Side chain changes in a minibinder against Arachis FAR1-RELATED SEQUENCE 6-like

The surface this binder covers is a stretch of largely hydrophobic beta strands, bordered by a helix bearing aromatic and methionine side chains and by loops rich in polar and basic residues. It belongs to the protein FAR1-RELATED SEQUENCE 6-like from Arachis, and the sequence used here may be just one domain of that protein.

Target sequence: MDFSENNVRNYITTKLRSINVNANVKKMLNYFMRMKEINPNFFYAINIDDDYKFSYALWLDIRCRASYEYYRDVVSFDTTYRTNKHGLPFASFVSVNHYGKSTLLSCALLRNEKIPSFEWVFTQWVKCMGTAPQGIITDKCKTMFGAIRKALSHTHHR

The starting minibinder, 88 residues long: MSSSSSSSDEFKEFLATIRRAIEFFIFFSNDDDDDDDDDDDDEILEELEELLDEAKEMVEKYKNNGSDDDIAFDDAFKLYRRFLKVLR

The predicted pose of the binder on its target:
């Protein structure tokens, strides 16, 4: 954990206390704050736009950093979109350890599947994990290529 | 200070991450009276609750055994894939 991540969270938190913040965003923030009170290893980052509406969220258990630091070969990033009534894409970061076992590293919720959404999530995720993966696997279109080139410029994309 | 955790500790963290993802969607999807609930939303919520119960059972199943971690990780990831299919 370093100061830059805390500064980003503090700024977002201050903006989220505005009276204009959407009720769903306030509900999400309350949930994340409760999870962090229960587990000090719970990490989250949330962003809202200039209209005070939800943009992006990322969450994980920071203890996964230790495993990731040893096995940061390839990370799979996939989105699914179908079933929440808000229509927000859900994304997951999955890694495979040396024994061939898949592990879930992180989750994210995005407002859409466009370049800025993926750029934000990749940037925040790398800040939290401390380093970019050596490779990333996605099953998504040219939009994800654009975000990866900007946010993970030294990562091999497949 | 970060330290090498045992396989049992790593499994517990992995399963907790899965459980939180499921709980998030139960909490986030189970909101508000502004819009009418759809029957499809109720089915999805019901499936998420079942997956959460299974995740809780896995915590107890593997909590004290120190059993074969390969099987535990496989079971947990299969549960996560079922969760993703619910969202799909």
């Amino acid at each position: 954990m370093d100061f830059s991540e805390n500064n980003v969270r503090n700024y977002i938190t201050t903006k989220l206390r505005s009276i204009n913040v959407n009720a769903n965003v306030k509900k999400m923030l309350n949930y994340f704050m409760r999870m962090k009170e229960i587990n000090p290893n719970f990490f989250y980052a949330i962003n809202i736009d200039d209209d005070y509406k939800f943009s992006y969220a990322l969450w994980l258990d920071i203890r996964c950093r230790a495993s990731y630091e040893y096995y940061r070969d390839v990370v799979s990033f996939d989105t699914t979109y179908r079933t929440n009534k808000h229509g927000l894409p859900f994304a997951s970061f999955v890694s495979v350890n040396h024994y061939g076992k898949s592990t879930l590293l992180s989750c994210a919720l995005l407002r859409n599947e466009k370049i800025p959404s993926f750029e934000w999530v990749f940037t925040q995720w790398v800040k939290c994990m401390g380093t970019a993966p050596q490779g990333i696997i996605t099953d998504k279109c040219k939009t994800m290529f654009g975000a990866i080139r900007k946010a993970l410029s030294h990562t091999h994309h497949r | 200070m970060s330290s090498s955790s045992s396989s049992s500790d790593e499994f517990k963290e992995f399963l907790a991450t899965i459980r939180r993802a499921i709980e998030f969607f139960i909490f986030f999807s189970n909101d508000d009276d502004d819009d009418d609930d759809d029957d499809d939303d109720d089915e999805i919520l019901e499936e998420l609750e079942e997956l959460l119960d299974e995740a809780k059972e896995m915590v107890e199943k593997y909590k004290n055994n120190g059993s074969d971690d390969d099987i535990a990780f496989d079971d947990a990831f299969k549960l996560y894939r079922r969760f993703l299919k619910v969202l799909r």

The binder meets the target mainly through helices 1 and 3. On helix 1, F14 and T17 lie against target L104, while F24, F25, F27 and F28 cover an area that includes target M28, Y31, F90 and L109. Helix 3 lays F73, F77, Y80, F83, L84 and L87 along the target's strands. Binder E13, R20, D31 and D74 form salt bridges with target R63, D61, K27 and K101, respectively.

Every structure and binding effect described here is computed, not measured. Each round alters the best design so far, which I call the template, and is judged against it.

1. In the D74N variant, predicted recognition of the target is poorer than in the starting design. Binder D74, on helix 3, rests against target K101 and forms a salt bridge with it. Asparagine is nearly the same size but has no charge, and it only grazes the lysine. With the shape so similar, the lost charge pair is the likely cause. The template keeps D74.

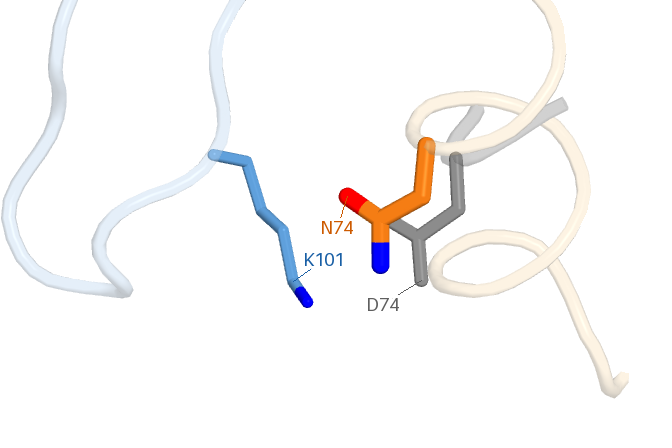
D74N beside target K101, with the old side chain in gray, the new one in orange and the target's residues in blue. Throughout, dashed lines are the polar contacts of just the one model drawn; the description keeps to bonds found in a majority of the models.

2. Carrying R88E, the binder is expected to attach to the target less firmly. Its C-terminal arginine makes only glancing contact with target T80 and R82. A glutamate might seem a good partner for that target arginine, but it merely brushes it, without a salt bridge. Elsewhere, binder R20 gains a backbone hydrogen bond with target Y31. These contacts do not explain the decline, and R88 stays.

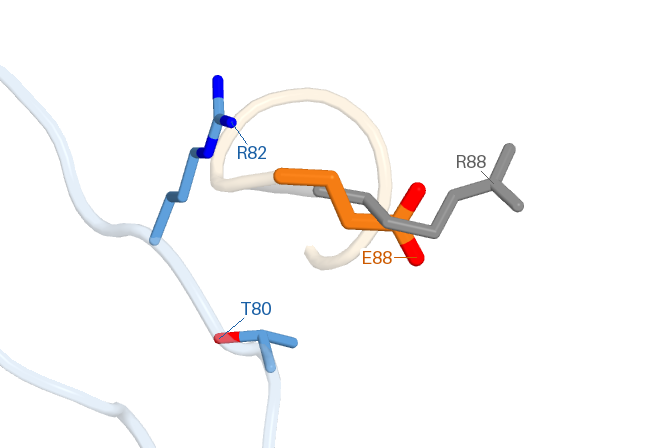
R88E, shown with target T80 and R82.

3. In the S29L variant, the modelled interaction with the target is strengthened. The serine, at the end of binder helix 1, hardly reaches target loop residues N84 and K85, whereas leucine settles against N84. The longer, nonpolar side chain probably helps by covering surface that serine leaves open, since even a polar loop offers atoms to pack against. S29L goes into the template.

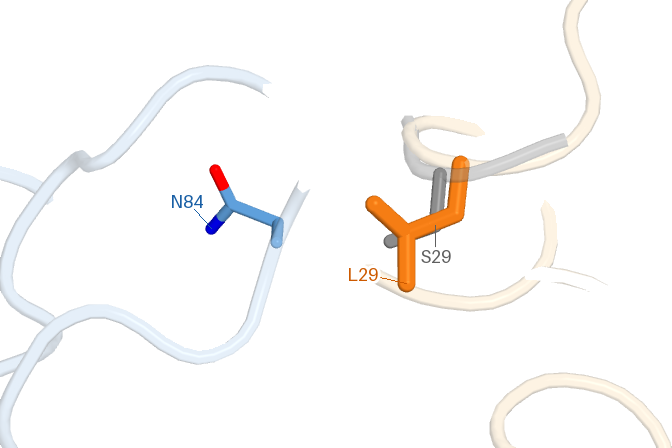
S29L next to target N84.

4. Our model estimates that E10Q/D36R diminishes binding. In the current template, E10 on binder helix 1 hydrogen bonds to target H98, and glutamine keeps that bond. Binder position 36 lies in a loop and has no lasting contact with the target as either residue. Both changes make the binder less negative, which could matter near the target's basic residues, but the contacts show no clear cause and neither change can be blamed alone. Both are dropped.

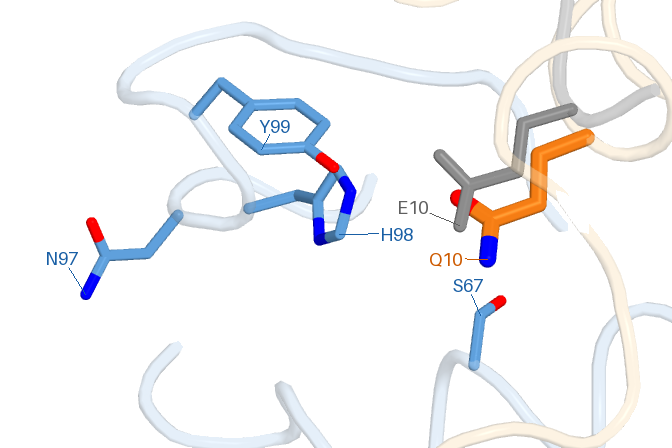
E10Q with target S67, N97, H98 and Y99.

5. With T17S, computed recognition of the target is poorer than in the template. Threonine and serine both touch target L104 from the middle of binder helix 1, but the surroundings shift. The salt bridge from binder E13 to target R63 disappears, as do the contacts of binder R20 with target F42 and binder D70 with target K101. In exchange, binder S7 hydrogen bonds to target K101 and binder Y80 reaches target V94. Threonine's extra methyl group may help seat the helix on the strands, and T17 is retained.

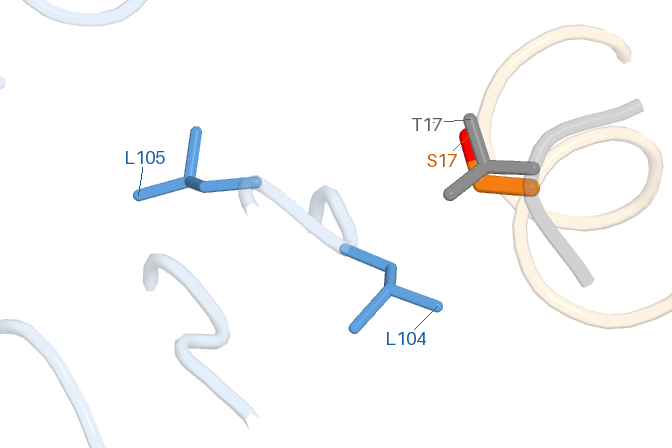
T17S alongside target L104 and L105.

6. Carrying E23W, the binder is predicted to attach far less firmly. E23, on binder helix 1, only skims target Y31. Tryptophan spreads over target Y31, R34 and M35, and binder R20 gains a backbone hydrogen bond with that same tyrosine. Across the interface, however, binder D70 and D74 both let go of target K101, salt bridge included. One reading is that the bulky ring shifts how the binder sits, gaining local contact at the expense of helix 3. The change is discarded.

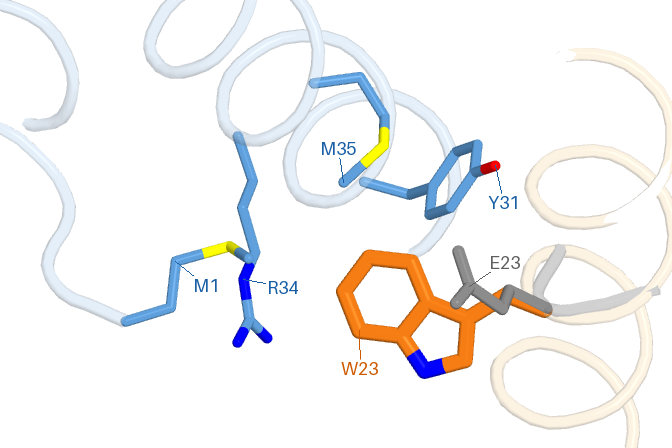
E23W among target M1, Y31, R34 and M35.

7. In the E23F variant, the predicted interaction is greatly weakened. Phenylalanine leans on target Y31, and once more binder D74 loses both its packing and its salt bridge with target K101. Two different aromatic residues thus bring the same distant loss, which suggests that a large ring here is hard to reconcile with the placement of helix 3. Removing the glutamate's charge could also contribute. The template is unchanged.

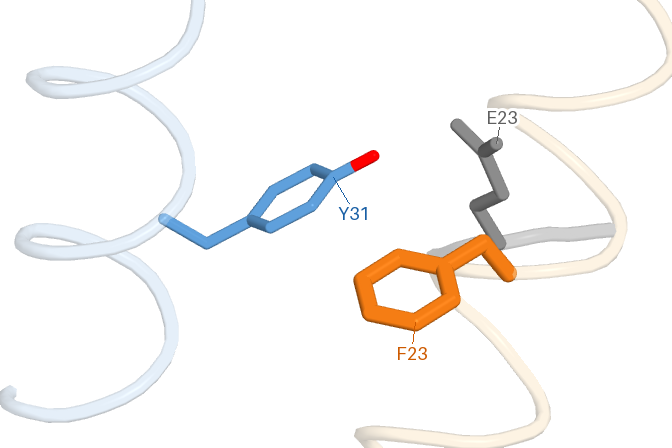
E23F beside target Y31.

8. Our model estimates that F27V boosts binding. On binder helix 1, F27 lies against target K27 and Y31 and makes a backbone hydrogen bond with the lysine. Valine keeps only the contact with Y31, but its neighbours engage that tyrosine more fully: binder E23 now packs against it and hydrogen bonds to it, and binder R20 adds a backbone hydrogen bond. The smaller side chain seems to let the binder and target helices fit together better. F27V joins S29L in the template.

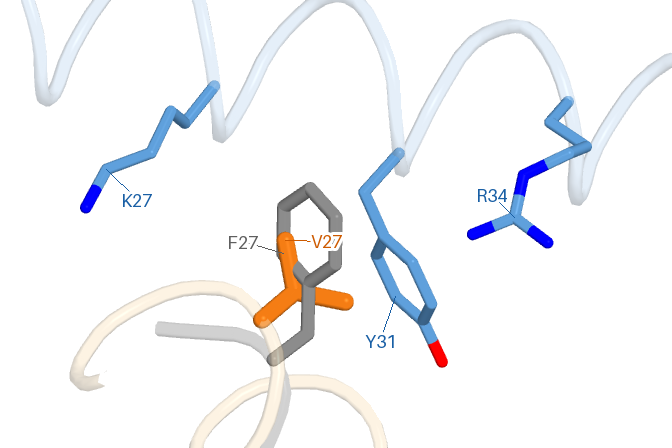
F27V with target K27, Y31 and R34.

9. In the F14Y/V27E variant, recognition of the target is predicted to be poorer than in the template. Each of these helix 1 changes keeps its old packing and adds a polar contact. Binder Y14 hydrogen bonds to the backbone of target S102, and binder E27 forms a salt bridge with target R34. Meanwhile, binder E23 loses its hydrogen bond to target Y31, and binder L29 and D70 lose touch with target K85 and K101, respectively. The new bonds may not repay the cost of stripping water from polar groups, though the two changes cannot be judged separately. Neither is kept.

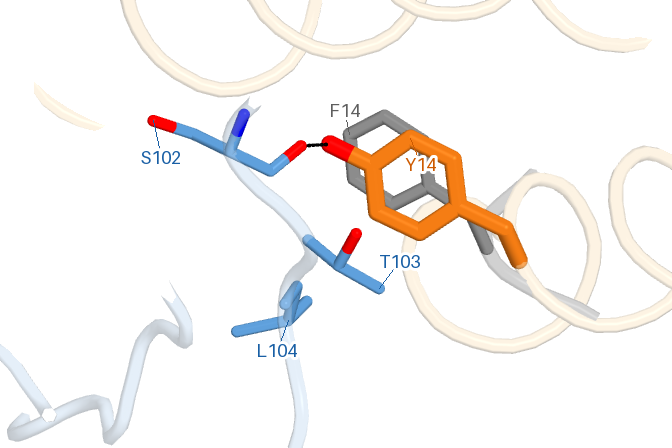
F14Y near target S102, T103 and L104.

10. Carrying E10F, the binder is expected to hold the target much less firmly. In this template, binder E10 sits at the fringe of target S67 and N97. Phenylalanine makes fuller contact, with target A66 and S67, while at the far end of helix 1 binder F28 loses a backbone hydrogen bond with target K27. A hydrophobic ring may suit this fairly polar edge badly, although the contacts do not account for so large a drop. E10 remains.

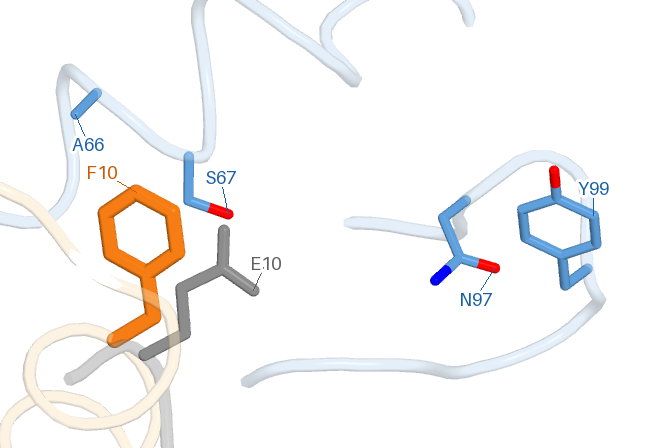
E10F with target A66, S67, N97 and Y99.

11. In the D41Y variant, the computed interaction is roughly preserved. This position is on binder helix 2, and aspartate and tyrosine both rest against target K85. Binder D69 and F73 pick up contacts with target Y99, while binder F28 loses its backbone hydrogen bond with target K27 and binder L29 parts from target K85. The gains and losses may simply cancel, and the template keeps D41.

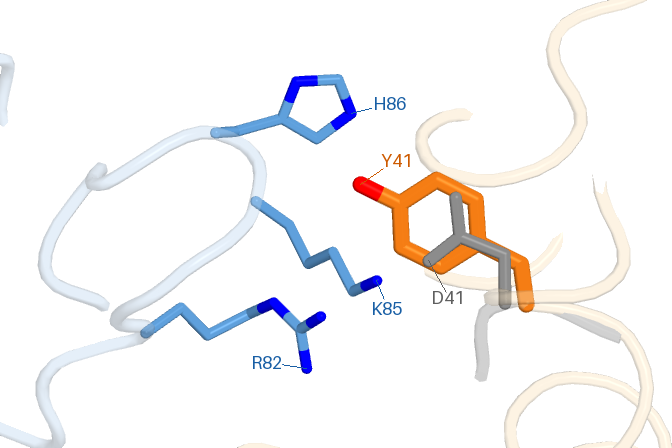
D41Y near target R82, K85 and H86.

12. Our model estimates that F28A sharply diminishes binding. From helix 1, binder F28 nestles among target N24, M28, H86 and L109, where a helix, a loop and a strand meet, and it has a backbone hydrogen bond with target K27. Alanine retains only a faint contact with N24, and binder L29 also slips off target K85. A methyl group cannot fill the space of a phenyl ring, so lost hydrophobic packing is the probable explanation. F28 stays.

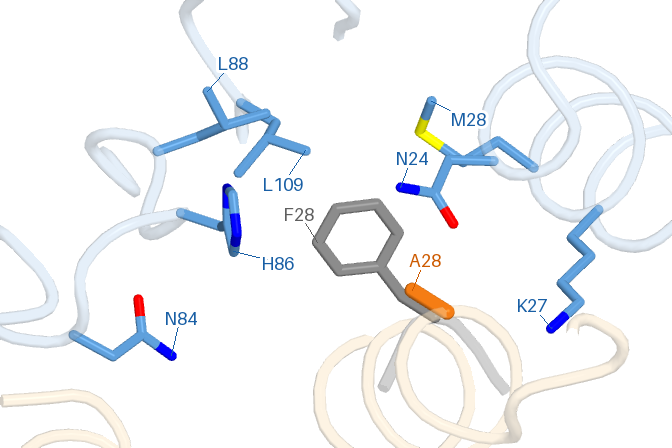
F28A surrounded by target N24, K27, M28, N84, H86, L88 and L109.

13. With N30D, predicted recognition of the target is about equal to that of the template. The residue lies in the binder loop just after helix 1 and scarcely meets target K27 in either form. The new negative charge makes no salt bridge with that lysine, which may be why it matters so little. Binder F73 gains a contact with target Y99 without evident benefit, and the change is not carried forward.

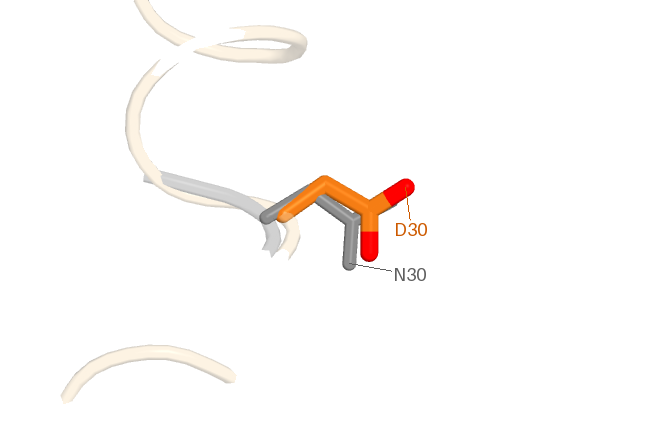
N30D, with no target residue near enough to be drawn.

14. Carrying D31N/L87I, the binder is predicted to attach with about equal firmness. In the binder loop, N31 trades the aspartate's marginal contacts with target K27, K85 and H86 for packing against target N24. On binder helix 3, isoleucine preserves leucine's contact with target F90 and adds a backbone hydrogen bond with target R82. Other contacts come and go, and binder E13 ends up near the like charge of target D61. Both changes roughly conserve size, which fits the even result, though opposing effects could be hidden. Neither enters the template.

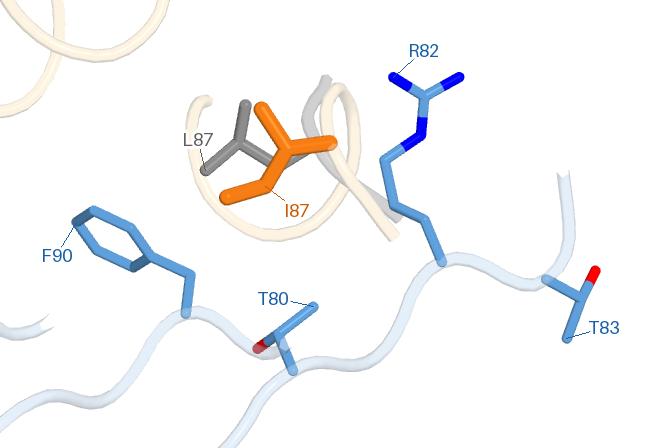
L87I with target T80, R82, T83 and F90.

15. In the R20Y/E23S variant, the modelled interaction is strengthened. On helix 1, binder R20 touches target F42 and pairs with target D61, but it also sits close to the positive charge of target R63. Tyrosine gives up the salt bridge, avoids that repulsion and lies against target M35, F42, L60 and D61. It keeps the backbone hydrogen bond with target Y31 and adds one with target W59. A turn along, binder S23 maintains the glutamate's hydrogen bond and packing with target Y31. Further off, binder S7 gains a hydrogen bond to target Y99 and binder L29 loses target K85. The tyrosine's broader packing is a plausible reason for the gain, but neither change is tested alone, so the credit belongs to the pair. Both go into the template.

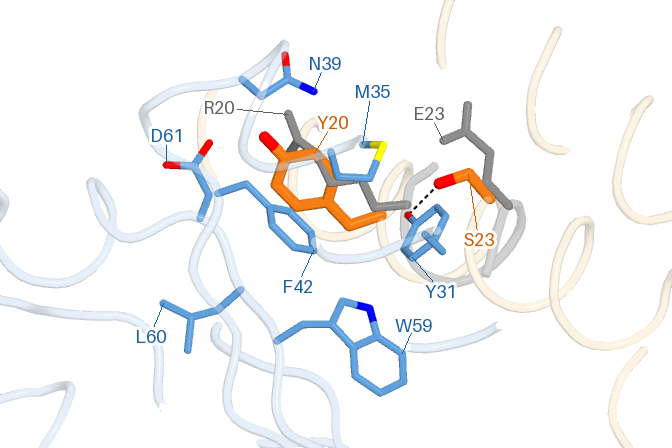
R20Y/E23S with target Y31, M35, N39, F42, W59, L60 and D61.

16. Our model estimates that E10F, made on this updated template, diminishes binding. Binder E10 now rests on target S67, and phenylalanine extends that contact to target A66 and Y71. However, binder S7 stops packing against target Y99, and binder D31 loses a salt bridge with target K27. As in round 10, the ring gains contact locally while something gives way near the other end of helix 1, so it may be nudging the whole helix. E10 is kept again.

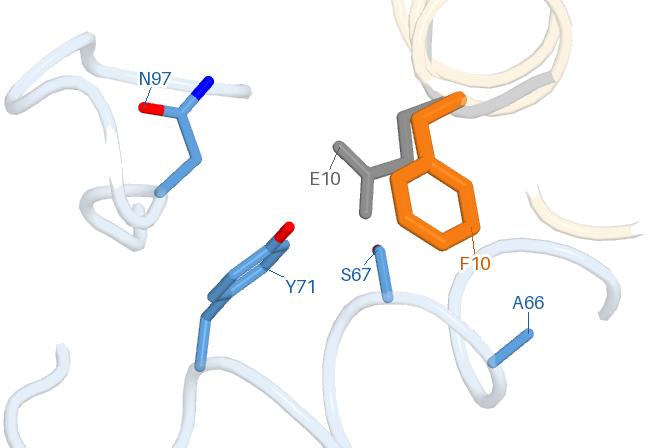
E10F with target A66, S67, Y71 and N97.

17. In the F73R/L84A variant, computed recognition of the target is far poorer than in the template. Both positions are on binder helix 3, where F73 lies across target Y99, K101 and T103 and L84 presses on target F90. Arginine replaces the ring's packing with a hydrogen bond to target T103, and alanine leaves F90 and only brushes target T80. Binder S7 also loses target Y99, and binder Y20 its bond with target W59. New contacts from binder D70 to target K101 and binder R88 to target T80 do not make up for this. Lost hydrophobic packing is the likely cause, with each change's share unknown. Both are rejected.

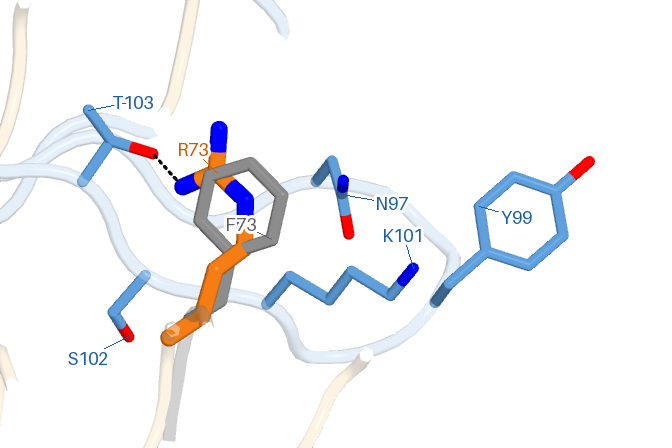
F73R among target N97, Y99, K101, S102 and T103.

18. Carrying Y80F, the binder is expected to attach about as firmly as the template does. On helix 3, binder Y80 hydrogen bonds to target S92 and sits against target S92 and L104. Phenylalanine loses the bond, keeps the packing and also reaches target F90. Either the hydroxyl contributes little or the extra packing offsets its loss. The template retains Y80.

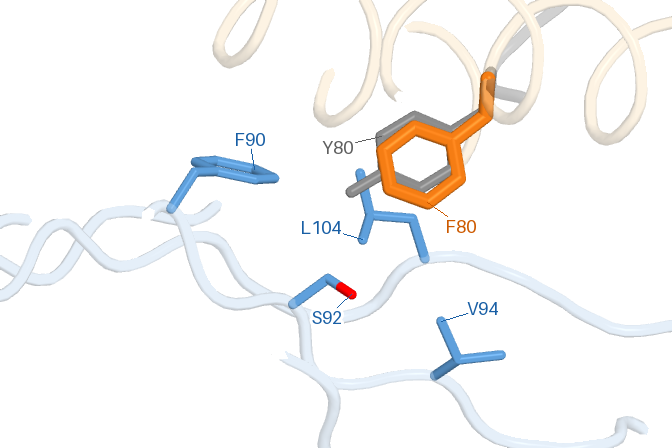
Y80F with target F90, S92, V94 and L104.

The best design overall is the template from round 15. It carries R20Y/E23S/F27V/S29L and is predicted to bind far better than the starting design, with a confidently modelled interface.

Its sequence: MSSSSSSSDEFKEFLATIRYAISFFIVFLNDDDDDDDDDDDDEILEELEELLDEAKEMVEKYKNNGSDDDIAFDDAFKLYRRFLKVLR

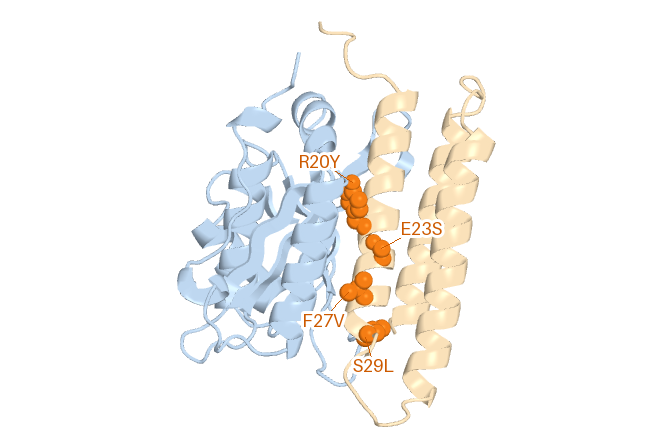
The whole final complex, with the target in pale blue, the binder in pale orange and the side chains that differ from the start as orange spheres.

For this target, the predictions favor a broad hydrophobic face on binder helices 1 and 3. The clearest case is binder F28, whose ring fills the space by target M28, H86 and L109. Binder F73 and L84 are supported as a pair, and either tyrosine or phenylalanine serves at position 80. Binder F14, F24, F25, F77 and F83 complete the modelled face, although no round isolates their contributions. Along helix 1, the favored residues are threonine at 17, tyrosine at 20 together with serine at 23, a compact valine at 27 and leucine at 29.

Around the rim, the predictions favor an acidic residue at binder position 74, opposite target K101, and keeping glutamate at position 10. The changes tried at binder positions 30 and 41, and at 31 with 87, make little predicted difference. What the predictions disfavor is placing large aromatic rings at binder positions 10 or 23, cutting F28 down to alanine and reversing the charge of R88. Several losing variants add contacts at the changed residue while shedding others far away, so judge each change across the whole interface.